Client: The target is an SRPBCC domain-containing protein from Chloroflexota, and the binder is a nanobody.
Target sequence: MLREGASMKELRTEIEIQATPDKVWQVLTSLDKYPEWNPFIHHAVGKAKVGEKVDITFKSGSKEMTLHCTVVKVEPNKELRWKYHIALPILFSGEHSFIIEQVEGNKIRFIDREIFNGLLVSSQARDIDTNSKQGFEAMDKALKIQAELN
Starting nanobody: QVQLVESGGGLVQAGGSLRLSCAASGRTSSITTMAWFRQAPGKEREFVAAVRGPDRLFYADSVKGRFTISRDNAKNTVFLQMNSLKPEDTAVYYCAAEVVDYTGGKYEFEDYWGQGTQVTVSS

Folding the sequences together gives this model.
């Protein structure tokens, strides 16, 4: 018999992108174009506006899943954030931030960050540190390529 | 697709016991987690206890040692044995279930909720 308490975990990846904040923001917030470039989030349906719903379909390892997210922050050229839960409200939730920090006029640091909370988080820690991290890194690289195109 | 029916609520004196039941019907083979939540007047709904798969049990700190969740594997029924009840346990108790669907090559998760059963603990 296993007994588990609630826990919190952070996953954070970064990449430098040789593009303006506006260009990166445009790619990031064009949710309908995600199938064209994003190897992690294959589909995103909704609006990048606070309070709106965004349904994402993503690949984690060999599995494909749909999450029903609510947008909680939109700071143009700086941050997009959404949240979701997947296993009843207290069991597993995530809050995912896409952060753009300008380094120079044509160079930004992109931070891909998620805070996981809930009773199931500790049992998923290895999957987060492997499959989810690989997915974040793949998305970060693809965003870089897409944003650096003319 | 999944219906949840709670029973066993009622009025009980502090220190007493109640046993809640939740029977699931419909597409019950897809249920991965069954849980109890509660909502007291003027408060947000809060987690009480859950059972996931065959043997993973979870409890809120406020009920550990007093409440026991159990499952009848054959009937998709979950129980909440509530002992040493306190007035602060007074709430509507909701049964909830998570269903995992595999459709079109992808997994989707859905939550289902019962209508609730009132538990009142008098001093």
What is the site like?

Consultant: The target offers a strand edge at K63 to T66, a hydrophobic loop from I86 to L91, and L119 and L120 nearby. Numbering runs sequentially along each chain, not by an antibody scheme. All structures and binding changes here are computed, not measured.

Client: Call the best design so far the parent. In which direction does K106S push binding?

Consultant: Upward, by prediction. In CDR3, K106 rests against target E64. Serine keeps that contact, adds target M65 and hydrogen-bonds to T66, so a short polar side chain seems to suit this strand. Some contacts elsewhere lapse, including a backbone bond to target L2, but K106S is carried forward.

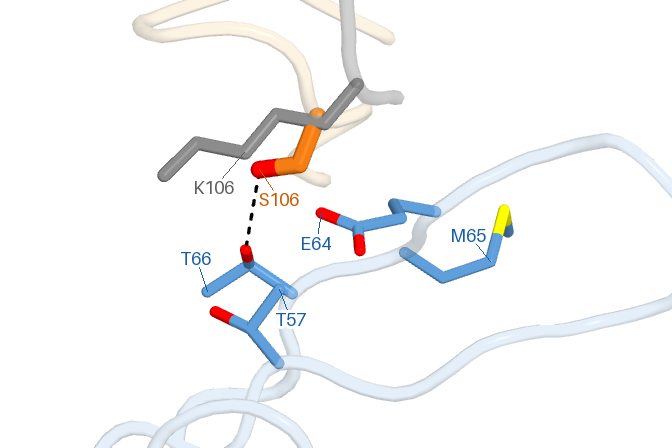
K106S, with the old side chain gray, the new one orange, and target T57, E64, M65 and T66 blue. Throughout, dashed lines are the polar contacts of just the one model drawn; only those that persist from model to model count as bonds in the text.

Client: Would E98G be a step backward?

Consultant: No, a predicted step forward, and it is kept. E98 in CDR3 contacts target A87 and L88 and hydrogen-bonds to the A87 backbone, whereas glycine only grazes them. However, binder T33, F109 and E110 gain contacts with target L88, L67 and H68, respectively. Removing the side chain may let the hydrophobic loop settle closer.

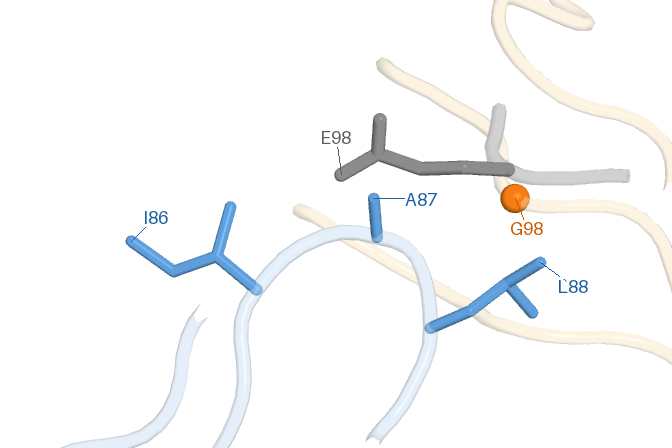
E98G beside target I86, A87 and L88.

Client: Is G98Y/F109Y deleterious to binding?

Consultant: Yes, severely so in the prediction. In the parent, G98 skims the target loop and F109 lies against target M65, L67 and I86. The variant cannot be placed reliably. Crowding at 98 is plausible, but either substitution could contribute.

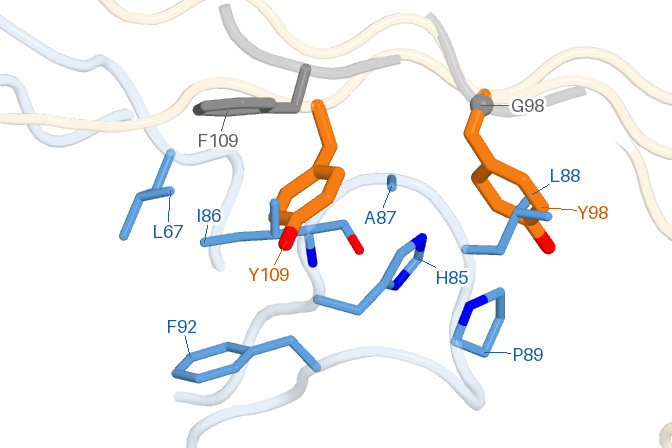
G98Y/F109Y laid onto the parent's pose, near target L67 and H85 to P89.

Client: Does G105Q/Y107L/F109D bind more tightly than the parent?

Consultant: No, predicted binding is far weaker, with no trustworthy arrangement. In the parent's CDR3, G105 brushes target E64, Y107 pairs its backbone with target E64 and T66, and F109 covers a hydrophobic patch. Losing both rings and putting a charge on that patch probably hurts, though the effects cannot be separated.

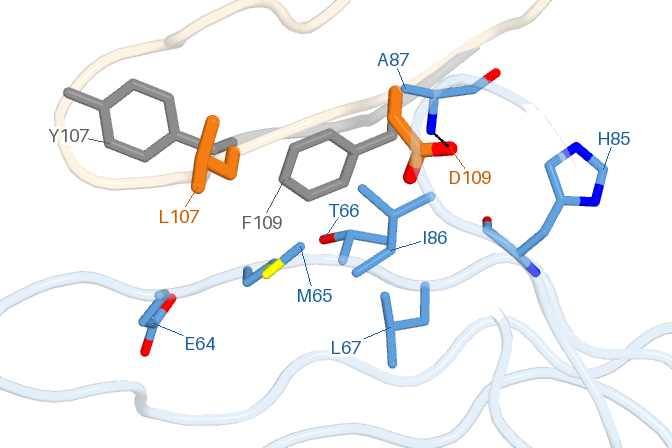
Y107L/F109D with target E64 to L67 and H85 to A87.

Client: Can you tell me whether R52L/E108R damages the interface?

Consultant: No, it is predicted to benefit binding, and both join the parent. Position 52 in CDR2 still touches target L120, and 108 in CDR3 still touches target T66. Leucine is a natural partner for leucine, but the unchanged contacts do not reveal which substitution helps.

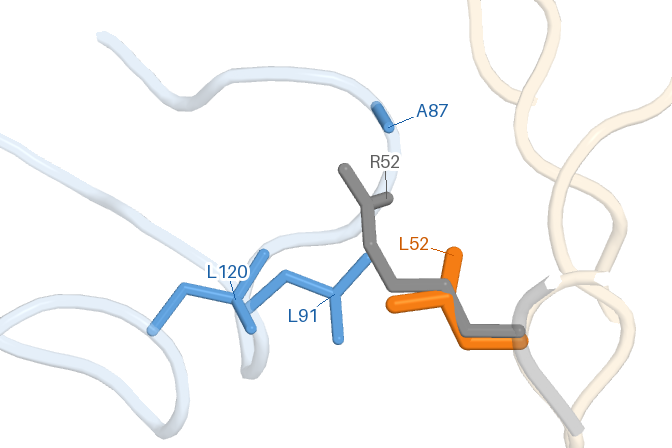
R52L with target A87, L91 and L120.

Client: Would T103R bind less well than the parent?

Consultant: No, about as well, as modelled. Neither side chain at this CDR3 position makes lasting contact with the target. Binder Y107 picks up target M65, but the parent stands.

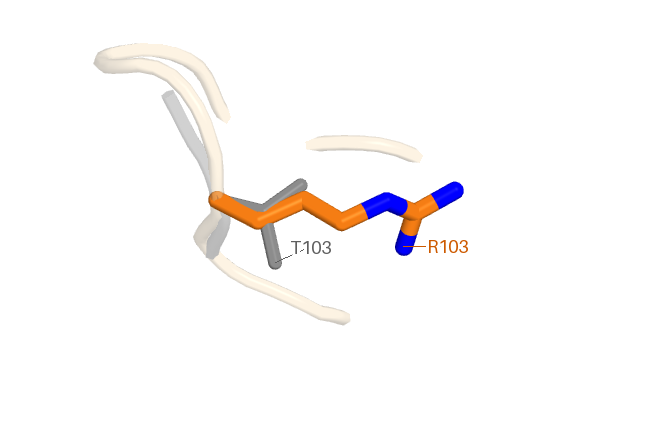
T103R, with no target residue close enough to draw.

Client: In which direction does F58I/D111E push binding?

Consultant: Downward, in the prediction. Position 58 in CDR2 still meets target L119, and 111 in CDR3 still hydrogen-bonds to target H85. Binder L52 even gains target L91, and binder K64 forms a salt bridge with target E4. The contacts do not explain this loss.

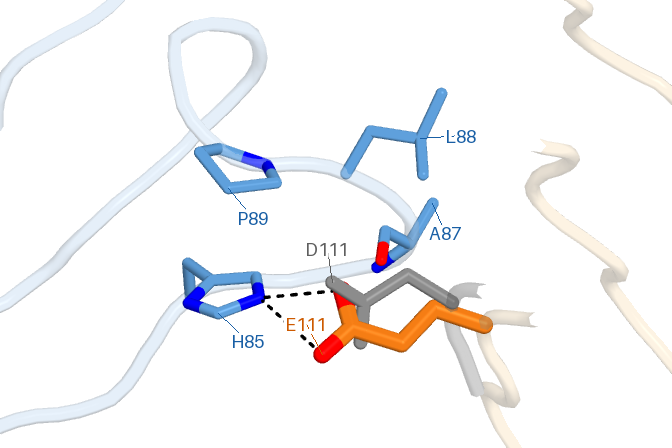
D111E with target H85, A87, L88 and P89.

Client: Would G98T/Y107W/F109Y be a step backward?

Consultant: Yes, computed binding worsens. T98 gains a hydrogen bond to the target's L88 backbone and W107 preserves the strand pairing, but Y109 loses target L67. Framework residues F37 and W113 also lose target I90 and P89, suggesting that the loop sits differently.

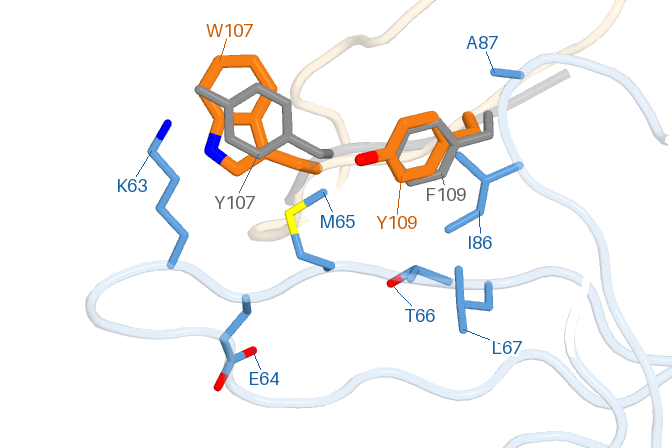
Y107W/F109Y with target K63 to L67, I86 and A87.

Client: Is T32I/Y107W/F109Y deleterious?

Consultant: No, it is predicted to be neutral, and is not adopted. Position 32 in CDR1, previously out of contact, now brushes target A87. W107 keeps the strand pairing, and Y109 trades target L67 for A87. The aromatic substitutions match the previous round's, which casts suspicion on G98T, although T32I could be masking a cost.

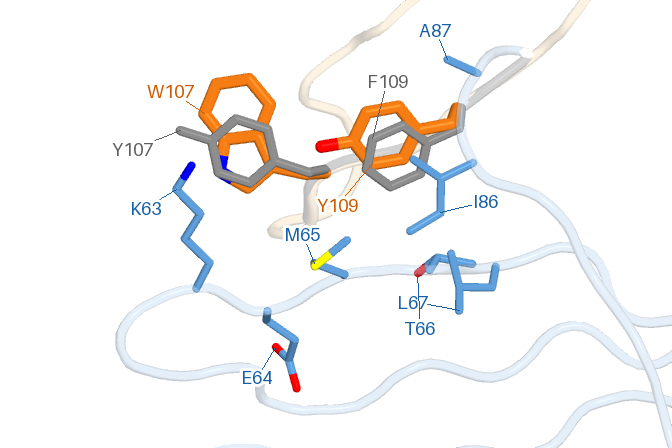
Y107W/F109Y against target K63 to L67, I86 and A87.

Client: Does F58D/D111K bind more tightly than the parent?

Consultant: No, binding is expected to be much weaker, and no dependable complex emerges. The parent's F58 covers target L119, and its D111 hydrogen-bonds to target H85. A carboxylate suits leucine poorly, and lysine cannot accept a hydrogen bond as aspartate does, so either could be responsible.

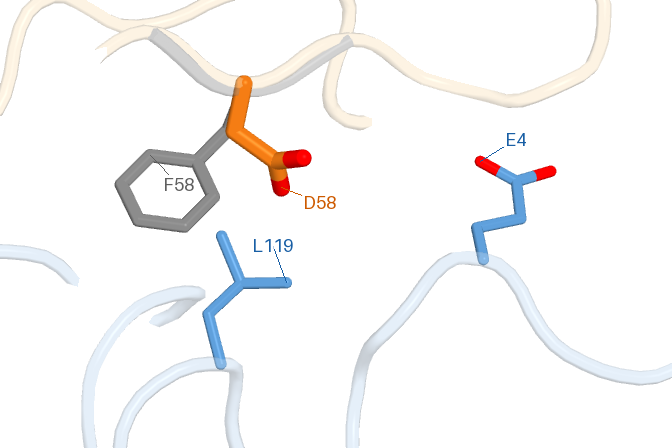
F58D laid onto the parent's pose, with target E4 and L119.

Client: Can you tell me whether V100R damages the interface?

Consultant: No, predicted binding holds. V100 in CDR3 has no stable target contact. Arginine comes near the like charge of target K63 without an evident net penalty, and the parent is unchanged.

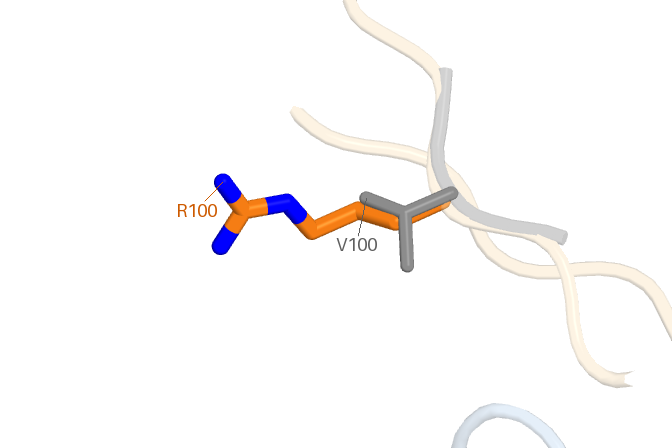
V100R, with no target residue within drawing range.

Client: Would L57T bind less well than the parent?

Consultant: No, it is expected to bind about as well, and is not kept. L57 in CDR2 touches the target's N-terminus in the starting design, but has no persistent contact in this parent. Threonine has none either.

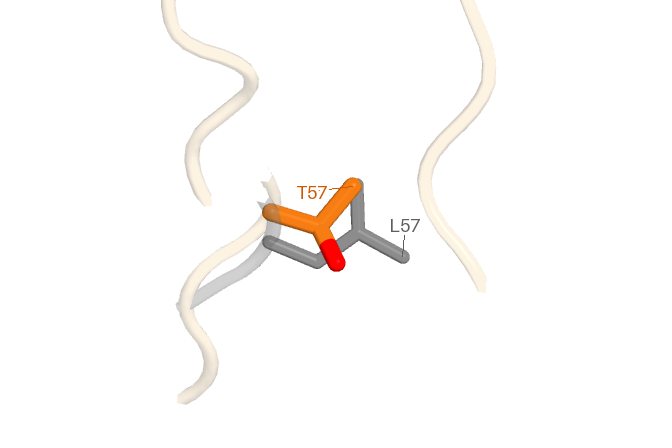
L57T, with no target residue near enough to show.

Client: In which direction does F58Y push binding?

Consultant: Nowhere; predicted binding stays put, and so does the parent. Either ring lies against target L119, and the added hydroxyl appears to contribute little.

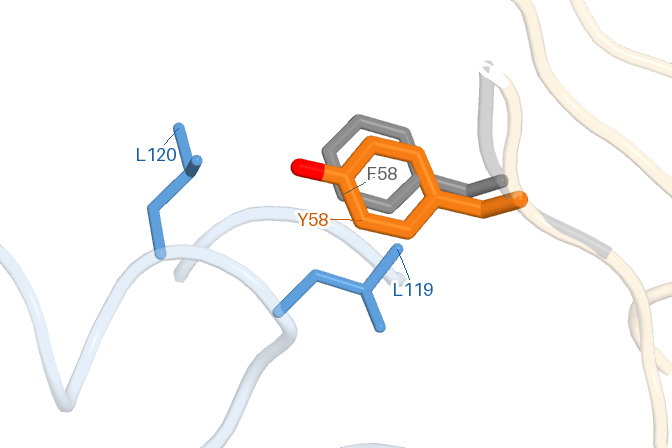
F58Y with target L119 and L120.

Client: Would R56M/Y107W/D111Q be a step backward?

Consultant: Yes, modelled binding worsens sharply, leaving the binder's placement uncertain. In the parent, R56 in CDR2 only skims target L120, Y107 pairs with the strand, and D111 bonds to target H85. Since Y107W also appears in a neutral variant, D111Q is a reasonable suspect, but R56M is not cleared.

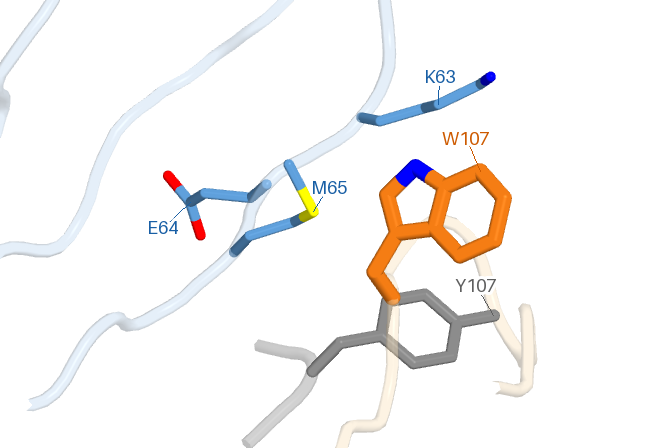
Y107W with target K63, E64 and M65.

Client: Is T32I/T33V/V100R deleterious?

Consultant: No, it is predicted to be advantageous, and all three are carried forward. I32 settles against target A87, where threonine has no steady hold, and binder F109 reaches A87 too. V33 keeps threonine's contacts with target L88 and L91 while shedding the hydroxyl. R100 makes no stable contact and is neutral alone, so the more hydrophobic CDR1 pair probably supplies the gain.

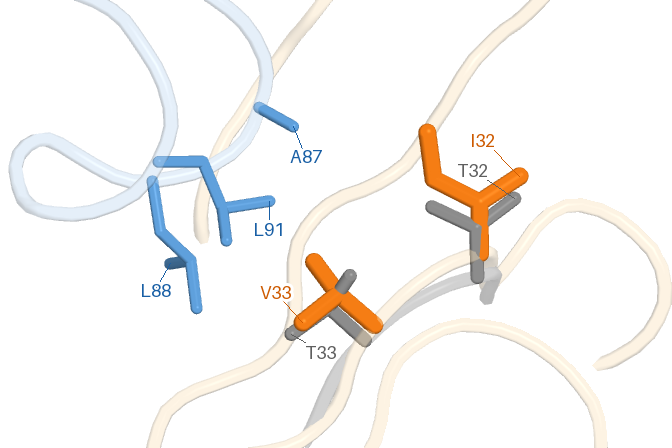
T32I/T33V with target A87, L88 and L91.

Client: Does I32P bind more tightly than the parent?

Consultant: No, computed binding is weaker. Proline gives up target A87, as does binder F109, and new contacts elsewhere with target L88 and L91 do not compensate. That supports a role for isoleucine's packing, though proline may also distort CDR1.

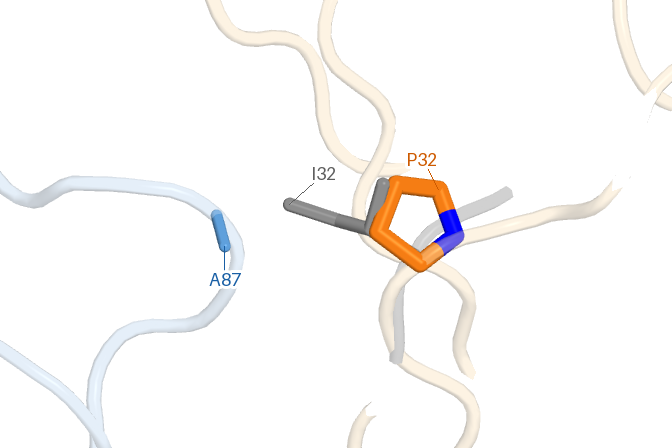
I32P with target A87.

Client: Can you tell me whether F109Y/D111Y damages the interface?

Consultant: Yes, predicted binding suffers greatly. Y109 loses target L67 and A87. Y111 touches target H85 and L88 but lacks aspartate's hydrogen bond. Binder F37 and W113 again lose target I90 and P89, perhaps because the extra bulk displaces the loop.

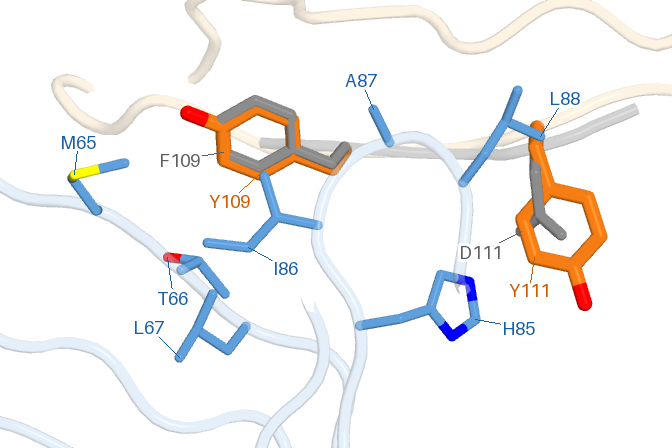
F109Y/D111Y with target M65 to L67 and H85 to L88.

Client: Would G98T bind less well than the parent?

Consultant: Yes, less well, by prediction. Unlike glycine, threonine sits firmly against target A87 and hydrogen-bonds to the L88 backbone. Yet binder I32 and F109 lose target A87, and W113 loses target P89. A side chain here apparently gains its own contacts at its neighbours' expense.

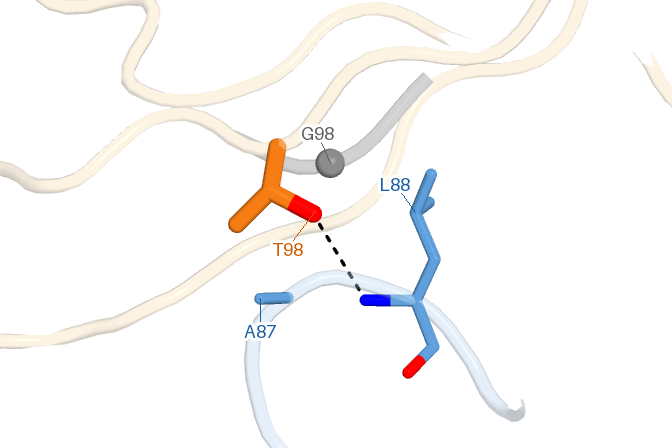
G98T with target A87 and L88.

Client: Which design is best overall?

Consultant: The one carrying T32I/T33V/R52L/E98G/V100R/K106S/E108R. It is predicted to bind far better than the start, with a confidently modelled interface.
Final sequence: QVQLVESGGGLVQAGGSLRLSCAASGRTSSIIVMAWFRQAPGKEREFVAAVLGPDRLFYADSVKGRFTISRDNAKNTVFLQMNSLKPEDTAVYYCAAGVRDYTGGSYRFEDYWGQGTQVTVSS

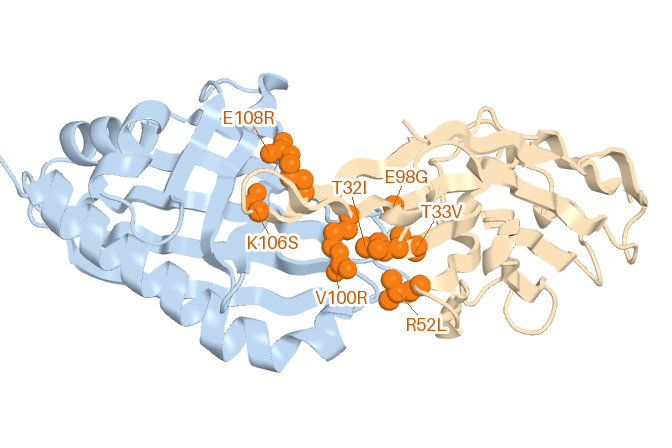
The final complex, with the target pale blue, the binder pale orange, and side chains that differ from the start as orange spheres.

Client: What does this target want from a binder?

Consultant: The predictions favor hydrophobic side chains around the target's A87 to L91 loop: binder I32, V33 and A96, with framework F37, F47 and W113, though those last four are never varied. Glycine is preferred at binder 98, apparently to leave room. Binder L52 meets target L120, and either phenylalanine or tyrosine at 58 covers target L119.

Along the target strand, they favor a small hydrogen-bonding serine at binder 106, backbone pairing through an aromatic residue at 107, and phenylalanine at 109 bridging strand and loop. Aspartate at binder 111 engages target H85; every variant replacing it fares worse, although each carries other substitutions too.

They argue against bulk at binder 98 and proline at 32, and less directly against aspartate at 58 or 109. Single substitutions at binder 57, 100 and 103, which lack steady target contact, offer little.